Student: An arginine on a helix of the ribonuclease P protein component from Verrucomicrobiota meets four side chains of this nanobody. Where do we begin?

Target: MSQNFKRSVRLLKKVEFQEVKKSSNKTRSLYFWGQARVLPSTCLPKLGIITTRRLGPAHERNRARRLVRELFRKNILKIQNGTSLIILPRKNILDSTYKTLEAEFIAFLGKLQTLK

Starting nanobody: QVQLQESGGGTVQPGGSLKLSCSAAPEIRSYIAEMGWFRQAPGQEREFVAGIEKSSGSTYYADSVKGRFTISRDNAMNAVYLQMNSVKAEDTAVYYCAAMVSDLSGDVEVVEFYWGQGTQVTVSS

Structure prediction before any mutation:
């Protein structure tokens, strides 16, 4: 039963992120490339992180994902409900301080028109 | 969909202590990357209080609660706790357990955020 629930949840997420990939609402910055779709909804924001091998070896990809998760968690309340985000961190995310990354993340969300 | 269950709320005097608990539903336990607490006072926006990362055990606190509140967990991170000491009137709020779940498949990680239903903490003399 829980395996069937997992498969169902994954399928719904893939369909949702396919719609985000069709969105023309996209931008890039020094640290992030991303896309967003905002629907009128009370649902909390959702996130897809894509880290290809071009970014680096597995430990660097893991660190990049962890940084993006932390940025998302700490700023979740600043993001409009009904937002679905796809973010591809760029390699130089690994060479920055968290304070710089957070300021750049908020600016990036502003360019995507996803801030409350 | 109740994925997180809070308990331990109540009334406490200024300077007192209270411990909140939150348990995660079995369905999400293996996907939990982080858990924590947010709070919302009447007429205000929800704000971050404390968090703990599963893999590292690293803890994070809002400046307003540092030194007074401590987040902890059981070994499996099926539950998290918030020890509230030296409480102040400004700590009066509904406290929400939160979990960030993560499902990594290949190059793509999907991240979701869940709230509990909330538990009221009231600081009054």
């Amino acid at each position: 039963m829980s395996q069937n629930f997992k498969r169902s949840v994954r399928l719904l997420k893939k369909v949702e992120f396919q719609e985000v990939k069709k969105s023309s609402n996209k931008t890039r910055s020094l640290y992030f490339w991303g896309q967003a779709r905002v629907l009128p909804s009370t649902c909390l924001p959702k996130l897809g992180i894509i880290t290809t091998r071009r970014l680096g070896p597995a430990h660097e990809r893991n660190r990049a994902r962890r940084l993006v998760r932390e940025l998302f968690r700490k700023n979740i309340l600043k993001i409009q409900n009904g937002t679905s985000l796809i973010i591809l961190p760029r390699k130089n995310i690994l060479d920055s301080t968290y304070k710089t990354l957070e300021a750049e993340f908020i600016a990036f969300l502003g360019k995507l028109q996803t801030l409350k | 969909q109740v994925q997180l269950q809070e308990s331990g709320g109540g009334t406490v005097q200024p300077g007192g202590s209270l411990k909140l608990s939150c348990s995660a539903a079995p369905e999400i336990r293996s996907y939990i990357a982080e858990m924590g607490w947010f709070r919302q006072a009447p007429g205000q926006e929800r704000e971050f209080v404390a968090g703990i990362e599963k893999s590292s055990g690293s803890t994070y606190y809002a400046d307003s609660v540092k030194g007074r509140f401590t987040i902890s967990r059981d070994n499996a991170m099926n539950a998290v706790y918030l020890q509230m000491n030296s409480v102040k009137a400004e700590d009066t709020a509904v406290y929400y357990c939160a979990a960030m779940v993560s499902d990594l498949s290949g190059d793509v990680e999907v991240v979701e955020f869940y709230w509990g239903q909330g538990t009221q903490v009231t600081v009054s003399s």

Tutor: With that arginine, target R73, contacted by binder E34, Y60, M100 and F113. Nearby, CDR3 pairs backbones with a target strand. Numbering is sequential along each chain. All structures and effects here are computed, and none comes from a binding measurement. Each candidate is compared with the template, the best design so far.

Student: What do D103I and V108F do in CDR3?

Tutor: They are predicted to stabilize the complex, and this becomes the template. Position 103 trades a salt bridge with target R10 for packing against R10 and K13. V108 only grazed the target, whereas F108 rests on its F17, G48 and I50. Burying more nonpolar surface probably helps, though either substitution could be responsible.

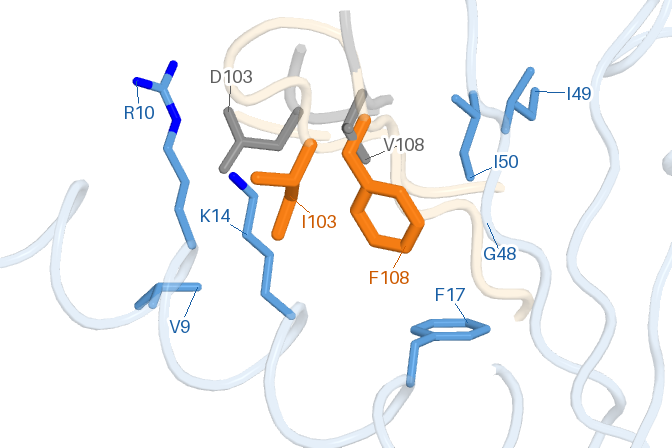
V108F and D103I near target R10, F17 and I50, with old side chains gray, new ones orange and target residues blue. The close-ups each come from a single predicted structure, whose polar contacts are dashed; the description keeps to bonds found in a majority of the models.

Student: What about F108G?

Tutor: That candidate is predicted to bind more weakly. Glycine gives up the ring's packing and merely brushes target I49 and I50, suggesting this patch needs filling.

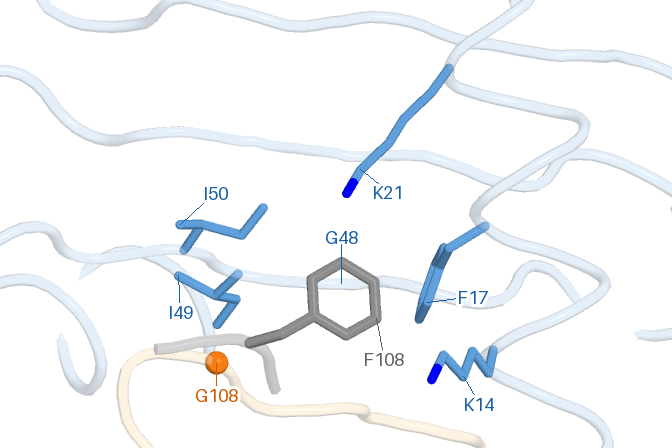
F108G beside target F17, G48 and I50.

Student: And M100Q with L104Q, both in CDR3?

Tutor: The pair is computed to be unfavorable. Q100 keeps methionine's contact with target R69 and adds a hydrogen bond to its backbone. Q104 still lies against target R65 but loses leucine's backbone hydrogen bond to target R10. That loss may matter, but the two effects cannot be separated.

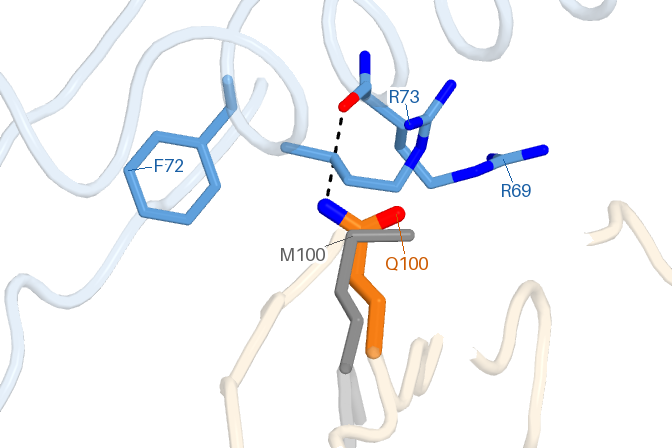
M100Q with target R69, F72 and R73.

Student: How do Y31E in CDR1 and E112R in CDR3 fare?

Tutor: The prediction is essentially unchanged, so the template stays. E31 adds a salt bridge to target K6, which tyrosine only leaned on. R112 forfeits bridges to target K13 and K46 but removes a like-charge encounter with target E16. Gains and losses may cancel.

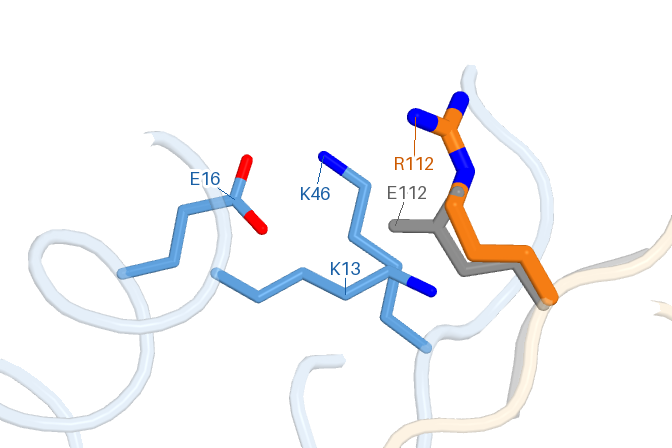
E112R among target K13, E16 and K46.

Student: What comes of V110F in CDR3?

Tutor: It is about level by the score and is not kept. Phenylalanine retains valine's contacts with target K13 and F17 and reaches K46, while binder E112 stops packing against K13. The ring apparently fits without adding much.

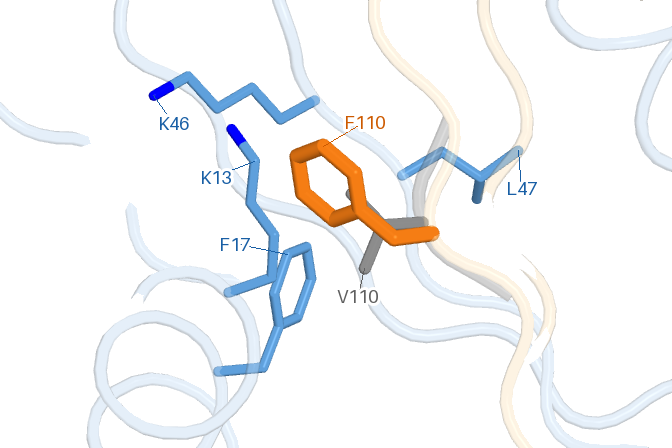
V110F near target K13, F17 and K46.

Student: Suppose we make F108S and E112N?

Tutor: Together they are predicted to destabilize the complex. Serine cannot cover target F17, G48 and I50 as the ring does, and asparagine loses both lysine salt bridges. The glycine result suggests that losing the ring explains at least part of this.

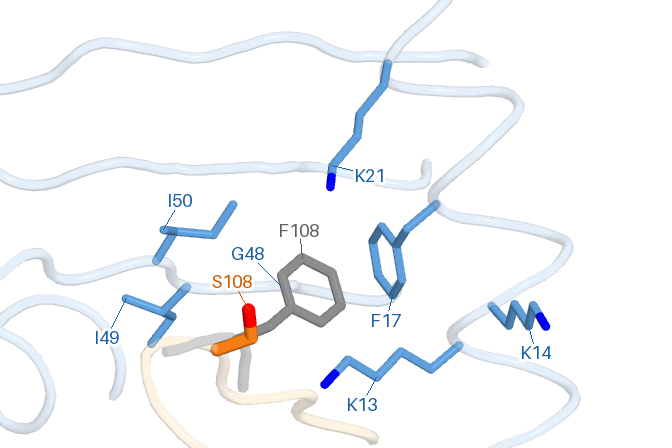
F108S facing target F17, G48 and I50.

Student: What does F113Y do in CDR3?

Tutor: Predicted binding hardly moves, and the template stands. Either ring sits against target F72, R73 and I76, so the hydroxyl seems merely tolerated.

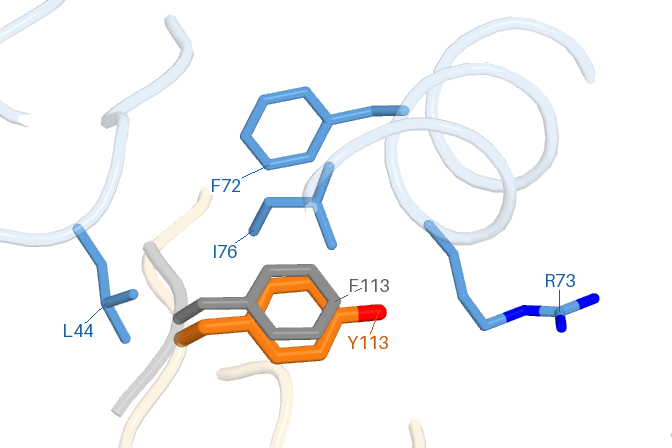
F113Y against target F72, R73 and I76.

Student: And Y60W in CDR2?

Tutor: It is computed to be roughly neutral and is not carried forward. Tryptophan still lies against target R73 but lacks tyrosine's hydrogen bond to it. Perhaps the broader ring compensates.

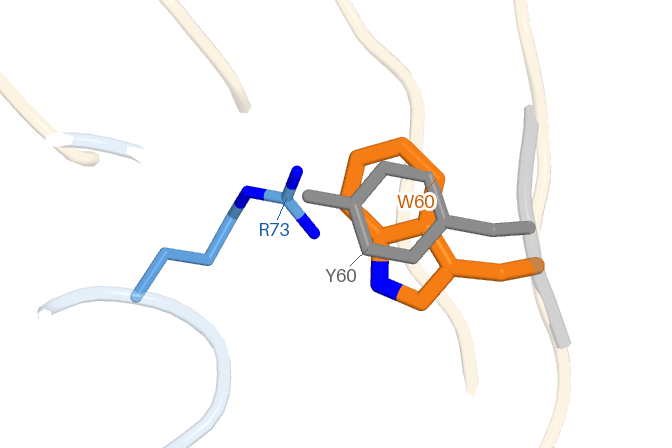
Y60W beside target R73.

Student: What happens with A33N in CDR1?

Tutor: This candidate is superior by the score and becomes the template. Alanine had no consistent contact, and asparagine only skims target R69, which explains little. Elsewhere, binder I103 gains target F5 and binder F108 gains target K13 and I86, while a few other contacts lapse. The benefit may be indirect.

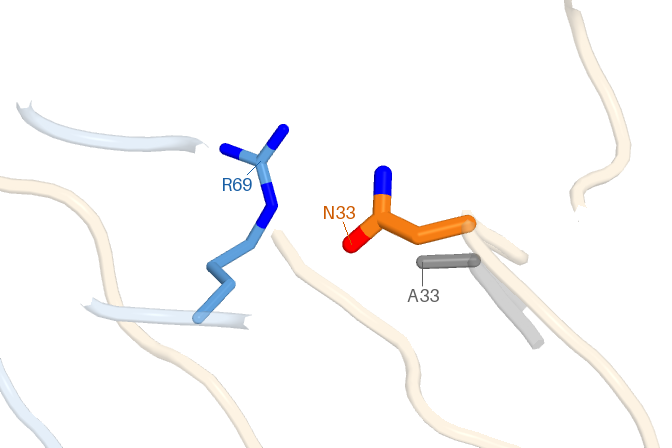
A33N near target R69.

Student: How about E34A in CDR1 with M100Q?

Tutor: The design is predicted to bind more tightly, and both substitutions join the template. A34 still touches target R73 but surrenders the salt bridge. Q100 keeps methionine's packing and adds hydrogen bonds to R73 and the backbone of target R69. Shrinking residue 34 might give the amide room, although neither substitution is tested alone.

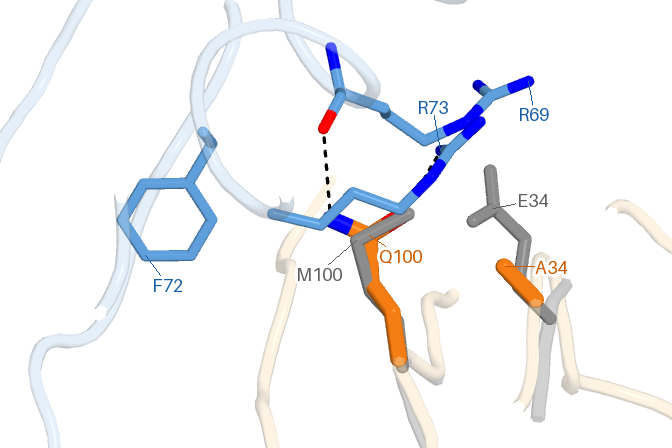
M100Q and E34A with target R69, F72 and R73.

Student: What if we combine F108Y and F113Y?

Tutor: The result is inferior by the score. Y108 keeps target F17 and I50 but loses K13, G48 and I86. Y113 swaps target L44 for F72 and adds a hydrogen bond to the R73 backbone. Since F113Y alone was neutral on an earlier template, the likelier cause is a hydroxyl at 108 fitting poorly in a largely nonpolar patch.

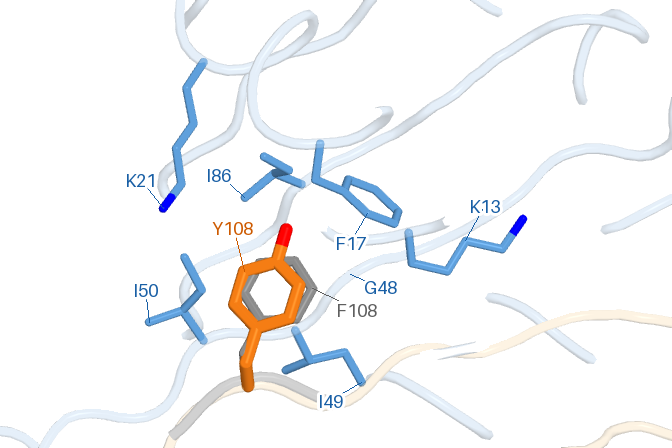
F108Y near target F17, I50 and I86.

Student: And D107M in CDR3?

Tutor: Computed binding is much the same, so the template remains. Methionine adds packing on target T51 and T52, and the backbone hydrogen bond to T51 persists. That bond needs no particular side chain, which may explain the tolerance.

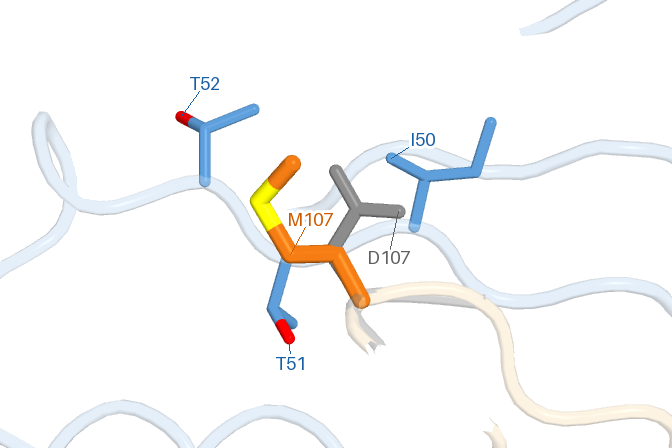
D107M beside target T51 and T52.

Student: What follows from Y60F and I103N?

Tutor: They are predicted to destabilize the complex greatly. The pose shifts, and F60 touches target M1, where tyrosine had hydrogen-bonded to target R73 and leaned on K74. N103 loses isoleucine's hold on target F5 and V9. Losing that hydrophobic contact plausibly matters, but both substitutions may contribute.

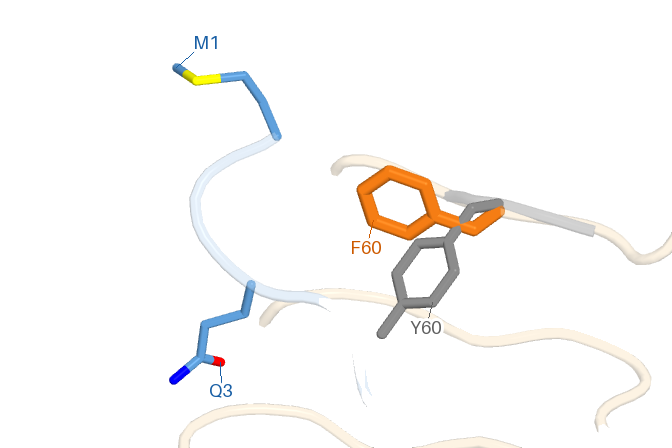
Y60F near target M1 and Q3, with the old binder laid onto the new pose.

Student: What about V101D and V110W in CDR3?

Tutor: This candidate is far inferior by the score. In the template, V101 meets target F5, and V110 meets target V9 and F17. The candidate has no reliable predicted pose, so its contacts are unknown. A charge against F5 or crowding by tryptophan are only possible explanations.

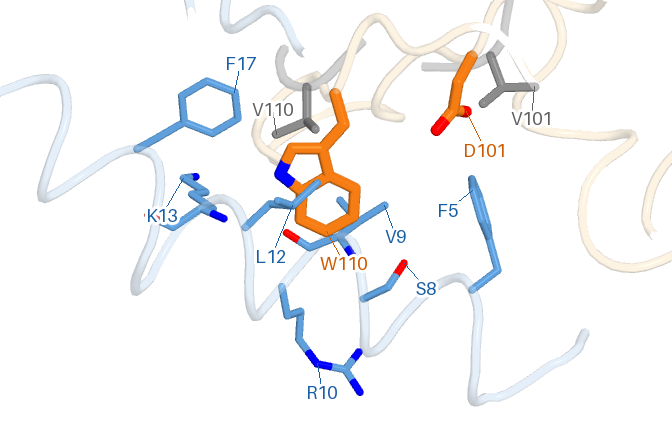
V110W and V101D near target F5, V9 and F17, with the variant laid onto the earlier design's pose.

Student: And Y60L with V101S?

Tutor: Weaker binding is predicted. Leucine loses the hydrogen bond to target R73 and scarcely reaches K74, while serine lets go of target F5. Either loss could account for it.

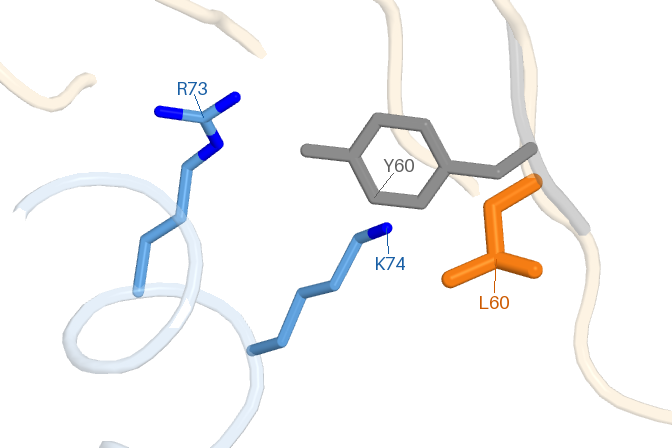
Y60L near target R73 and K74.

Student: Which design comes out best overall?

Tutor: The template carrying A33N, E34A, M100Q, D103I and V108F. It is predicted to bind far more tightly than the start, with a confidently modelled interface.

Final nanobody: QVQLQESGGGTVQPGGSLKLSCSAAPEIRSYINAMGWFRQAPGQEREFVAGIEKSSGSTYYADSVKGRFTISRDNAMNAVYLQMNSVKAEDTAVYYCAAQVSILSGDFEVVEFYWGQGTQVTVSS

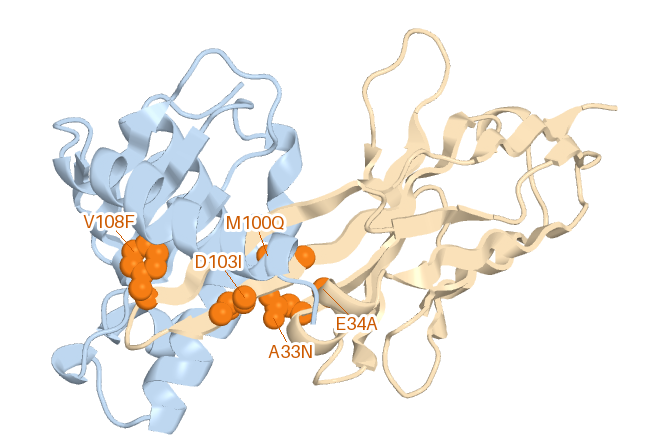
The whole final complex, with the target pale blue, the binder pale orange and side chains that differ from the start as orange spheres.

Student: So what does this target want from a binder?

Tutor: The predictions favor a CDR3 whose residues 107, 109 and 111 pair backbones with target T51, I49 and L47. Binder E109 bridges target R65 and R69, while F113, W115 and F38 cover the patch formed by target L44, I76 and L77. Of these, only 107 and 113 are varied, and they tolerate methionine and tyrosine respectively.

The clearest preference is phenylalanine at binder 108, over target F17, G48, I50 and I86. Nonpolar residues at 101 and 103 appear to suit target F5 and V9. Around target R69 and R73, the predictions favor N33, the A34 and Q100 pair, and tyrosine or tryptophan at 60.

They argue against glycine at 108 and, on evidence from paired substitutions, against polar groups at 101, 103 or 108. Although the site is rich in arginine and lysine, two of the favored candidates give up a salt bridge, so close packing and well-placed hydrogen bonds seem more useful than simply adding opposite charge.